The target is a DUF3304 domain-containing protein from Xanthomonas massiliensis, and the site is a patch of beta strands with the loops beside it.

Target sequence: MVDDPDLLVKHGVTITTFNYTDHAINDVVVNGVWTGRVHVYSEGGGAGGLLVPRDRNKQYRVKVEWEVGSHYDLKTNRYQRDKPQLVHHEAIIPIKFPYPKSIHFLAVHFYPDGHVEAEFTDDFAERRVPAPEDFDLGAGSRE

Starting nanobody: DVQLQASGGGSVQAGGSLRLSCVASQNVFRYSFSGWYRQVPGSQRERVALINRDFIFYAGSVEGRFTISRDNAKNSIYLQMNNLKPEDSAVYYCRANGGGTYWGQGTQVTVSS

Numbering is sequential along each chain, with no antibody scheme. All structures and outcomes here are computed; nothing is measured experimentally.

At the start, the binder's CDR1 lies against the target strand carrying Glu43, and CDR2 reaches target Gly46 and Phe105. The framework and CDR3 meet the target loop around Asp123 and Phe124.

## Variant 1: F57E

Binder Phe57, in CDR2, has no stable partner. What F57E produces is much tighter predicted binding, and it becomes the current lead. Glu57 rests against target His104 and hydrogen-bonds to it. A carboxylate suits an imidazole, so the gain probably comes from turning an idle aromatic position into a polar anchor.

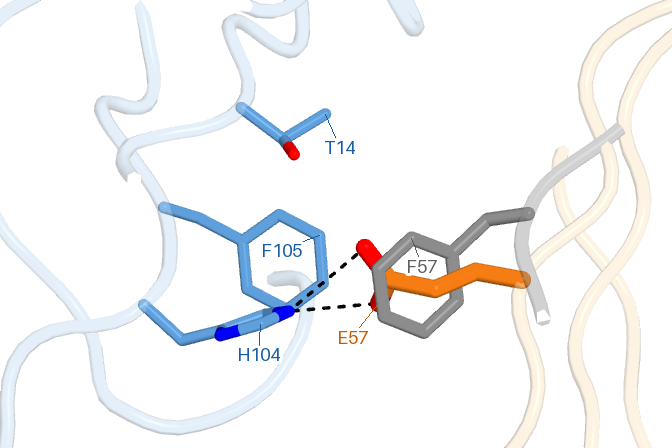
F57E near target Thr14, His104 and Phe105, with the old side chain gray, the new orange and target residues blue. In every panel, a dashed line is a polar contact in that particular model; the discussion ignores those that don't recur across predictions.

## Variant 2: Y31N+T101S

Binder Tyr31 touches target His39 and Ser141 and pairs backbones with Glu43; binder Thr101 leans on target Glu126. Once these mutations are made, the binder is predicted to grip more tightly, and both are carried forward. Asn31 keeps the His39 contact and backbone pairing, while Ser101 adds a hydrogen bond to the backbone of target Arg127. That bond may help, though neither mutation is tested alone.

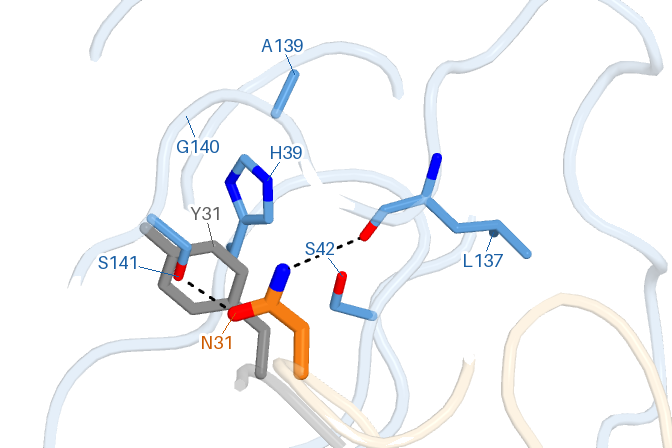
Y31N near target His39, Ser42 and Ser141.

## Variant 3: F33N+N52L

Binder Phe33 nestles among target Thr16, Glu43, Gly44 and Phe124, and binder Asn52 bonds to the Glu43 backbone. The prediction is that this pair weakens binding. Asn33 gains a bond to Glu43 but leaves Thr16 and Gly44, while Leu52 trades its hydrogen bond for contact with Gly44. Either loss could matter.

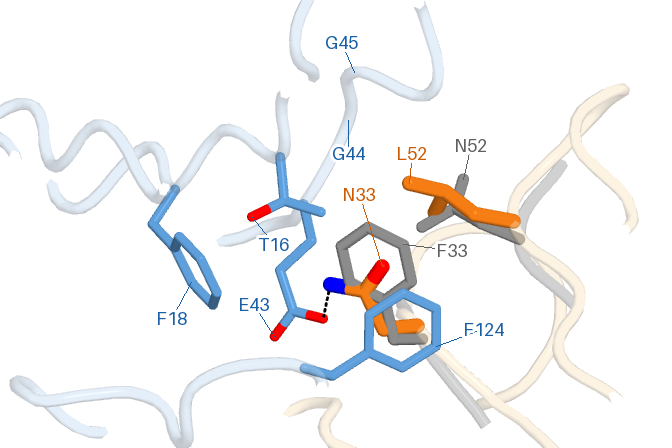
F33N+N52L beside target Thr16, Glu43, Gly44 and Phe124.

## Variant 4: N52F+F55I+G99R

Binder Asn52 and Gly99 bond to the target backbone at Glu43 and Ala131 respectively, and binder Phe55 covers target Gly45 and Gly46. Against the current lead, this variant is computed to be far worse. Arg99 makes new bonds along the target loop around Glu133, but Phe52 only packs, and binder Asn31 loses its pairing with Glu43. Extra loop contacts apparently cannot repay a disturbed strand.

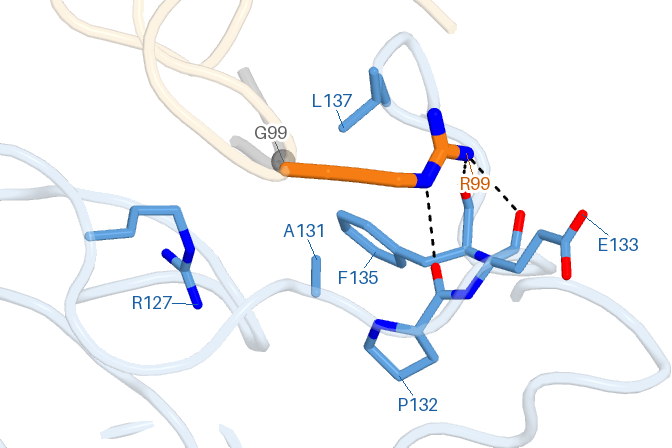
G99R among target Ala131, Pro132, Glu133, Phe135 and Leu137.

## Variant 5: F33N+R53G

Binder Phe33 bridges the target's strands and Phe124, while binder Arg53 bonds to target Ser141. These mutations produce much weaker predicted binding. Asn33 again leaves target Thr16 and Gly44, Gly53 has no lasting contact, and binder Arg47 loses its salt bridge to target Asp123. Suspicion falls on the missing ring, although F33N is not isolated.

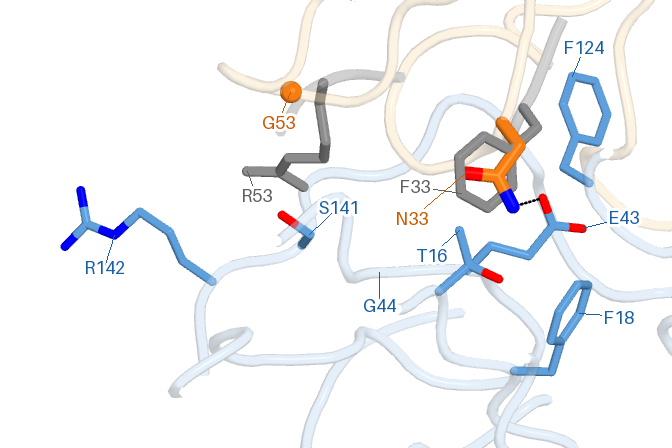
F33N+R53G with target Thr16, Glu43, Phe124 and Ser141.

## Variant 6: G100Q+S101W

In the binder's CDR3, Gly100 grazes target Arg127, and Ser101 touches target Glu126 and bonds to the Arg127 backbone. With both enlarged, the modelled grip is far looser than the current lead's. Gln100 finds no partner, and Trp101 settles on target Phe124, which binder Arg95 releases. The indole may be crowding out a useful neighbour.

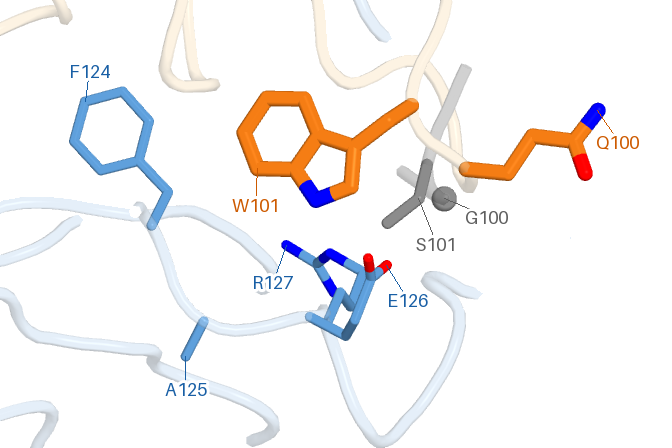
G100Q+S101W along target Phe124 to Arg127.

## Variant 7: R53Q+F55N+E57T

Across the binder's CDR2, Arg53 bonds to target Ser141, Phe55 covers target Gly45 and Gly46, and Glu57 holds target His104. I expect from the model that these mutations weaken binding greatly. Gln53 keeps its bond and Asn55 gains one to the Gly45 backbone, but Thr57 loses His104. Given variant 1, that loss probably contributes.

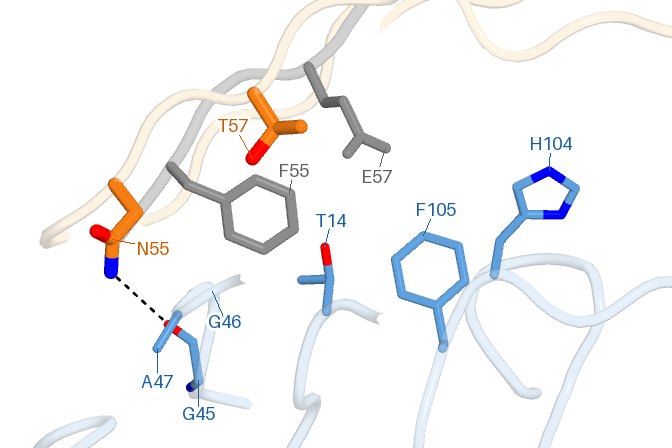
F55N+E57T near target Gly45, Gly46 and His104.

## Variant 8: S34I+D54E+E57K

Binder Ser34 and Asp54 only brush target Phe124 and Gly45 respectively, whereas binder Glu57 bonds to target His104. The computed comparison with the current lead comes out far worse. Ile34 has no steady partner, Glu54 meets target Gly44, and Lys57 turns to target Thr14 and Phe105. Abandoning His104 is again a plausible cost.

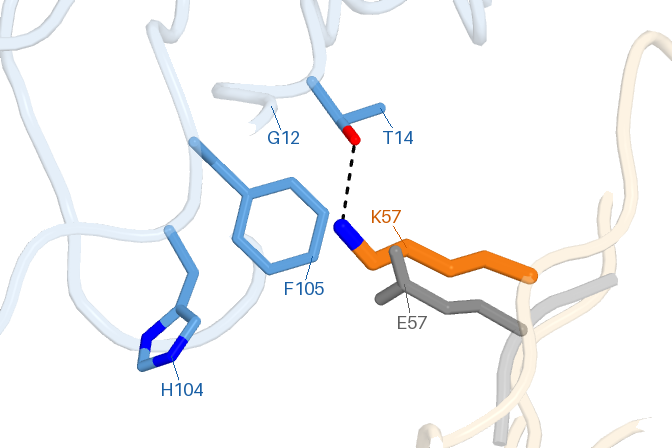
E57K near target Thr14, His104 and Phe105.

## Variant 9: F55L+N97Q

Binder Phe55 lies over target Gly45 and Gly46, and binder Asn97 links target Glu43 to the Ala125 backbone through hydrogen bonds. What this pair produces is much weaker modelled binding. Leu55 still packs, but Gln97 loses the Glu43 bond, and binder Ser101 lets go of the target loop. The longer amide may fit this junction poorly.

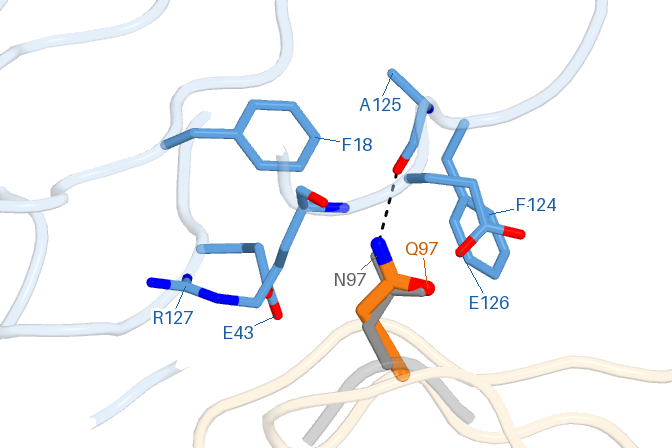
N97Q among target Glu43, Phe124, Ala125 and Arg127.

## Variant 10: G99D

Binder Gly99 pairs backbones with target Ala131. Once G99D is made, the binder is expected to grip about as tightly as the current lead, which stays. Asp99 gives up that bond and rests on target Pro130. Contacts shift elsewhere too, and gains and losses seem to cancel.

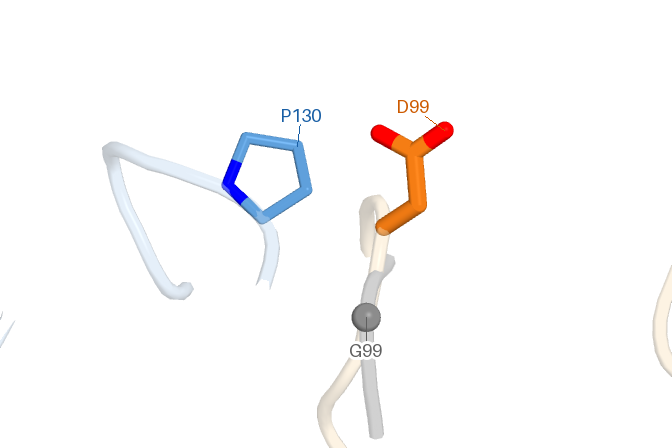
G99D beside target Pro130, with the old binder laid onto the new pose.

## Variant 11: E57Y+G98K+G99V

Binder Glu57 holds target His104, binder Gly98 skims target Leu137, and binder Gly99 bonds to target Ala131. The prediction is that these mutations weaken binding sharply. Tyr57 exchanges His104 for target Phe105, Lys98 hardly engages, and Val99 lies against target Val129 and Pro130. The lost histidine bond is the likeliest liability, though the effects cannot be separated.

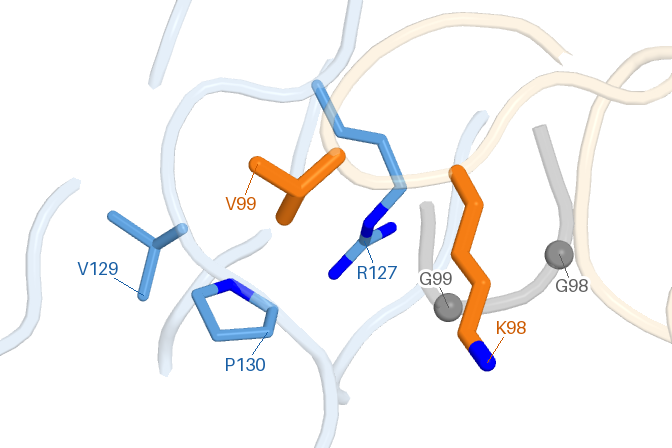
G98K+G99V near target Arg127, Val129 and Pro130, with the old binder superposed on the new pose.

## Variant 12: D54W

Binder Asp54 makes only glancing contact with target Gly45. Set against the current lead, D54W is predicted to be worse. Trp54 merely brushes target Arg37 and Gly45, and binder Ser101 loses its bond to target Arg127. The local contacts do not clearly explain the decline.

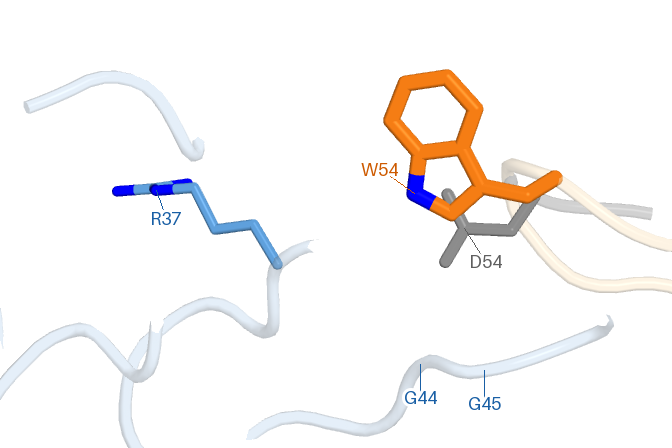
D54W near target Arg37, Gly44 and Gly45.

## Variant 13: N31V+F33Y

Binder Asn31 touches target His39, and binder Phe33 sits against the strands and target Phe124. Together these mutations produce weaker predicted binding. Val31 swaps His39 for target Gly140, while Tyr33 keeps the ring's contacts and bonds to the target Gly44 backbone. Binder Arg53, Arg95 and Gly99 all lose hydrogen bonds, so the cost may be indirect.

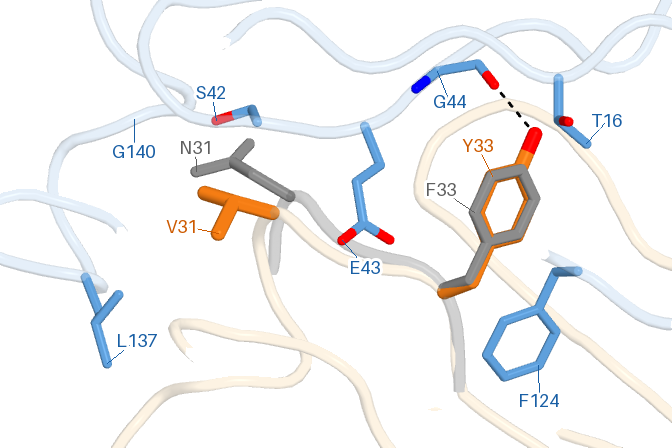
N31V+F33Y with target Glu43, Gly44, Phe124 and Gly140.

## Variant 14: R53G+G99V+S101G

Binder Arg53, Gly99 and Ser101 hydrogen-bond to target Ser141, Ala131 and Arg127 respectively. With these mutations, the modelled grip is tighter, and this becomes the current lead. Those bonds go, but Val99 packs against target Arg127, Val129 and Pro130. Binder Asn97 takes over the Arg127 backbone bond, and binder Arg95 gains a salt bridge to target Glu126. Since R53G and G99V also appear in losing variants, the benefit may depend on CDR3 resettling as a whole.

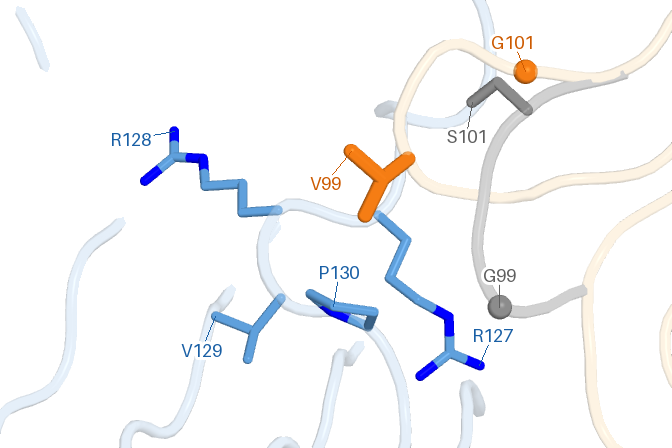
G99V+S101G along target Arg127 to Pro130, with the old binder laid onto the new pose.

## Variant 15: F33M+V99G

Binder Phe33 now touches target Thr16, Phe18, Glu43 and Phe124, and binder Val99 covers the loop around target Val129. I expect from the model that this pair weakens binding. Met33 keeps only Phe124 and the backbone bond to Glu43, while Gly99 regains its bond to target Ala131. Both shed packing, which probably explains the result.

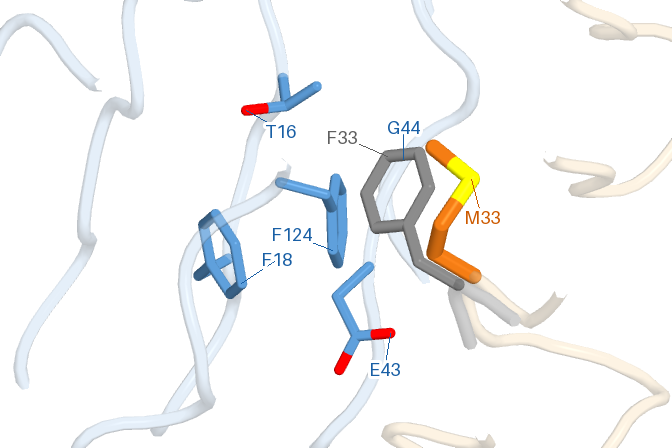
F33M among target Thr16, Phe18, Glu43 and Phe124.

## What the target wants

The best design is variant 14, carrying Y31N+R53G+F57E+G99V+T101G relative to the start. Its predicted binding is far better, and its interface is confidently modelled.

Final sequence: DVQLQASGGGSVQAGGSLRLSCVASQNVFRNSFSGWYRQVPGSQRERVALINGDFIEYAGSVEGRFTISRDNAKNSIYLQMNNLKPEDSAVYYCRANGVGGYWGQGTQVTVSS

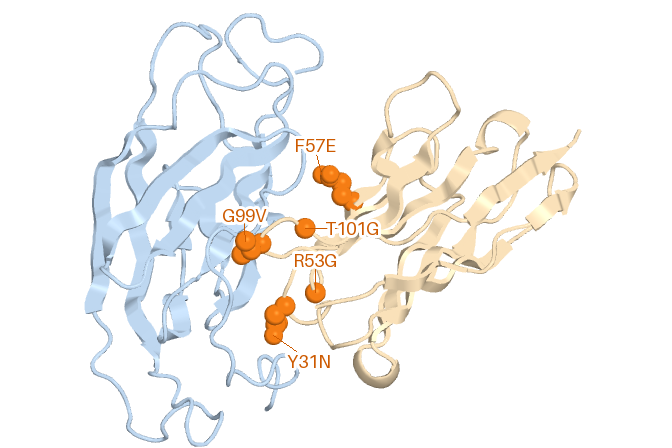
The final complex, with the target pale blue, the binder pale orange and side chains that differ from the start as orange spheres.

The predictions most clearly favor glutamate at binder position 57, facing target His104. On evidence from combined mutations, they also favor phenylalanine at binder positions 33 and 55 over the strands, and asparagine at 52 and 97 bonding to target Glu43, which also pairs with the backbone of binder position 31. Binder Tyr37, Arg47 and Arg95 hold target Asp123, though none is mutated here. In CDR3, the favored combination is a compact hydrophobic residue at 99 and a small one at 101.

They disfavor replacing binder Glu57, removing the ring at binder position 33, and, more tentatively, placing tryptophan at 54 or 101. New peripheral contacts do not appear to compensate for losing the hold on target His104 or Glu43.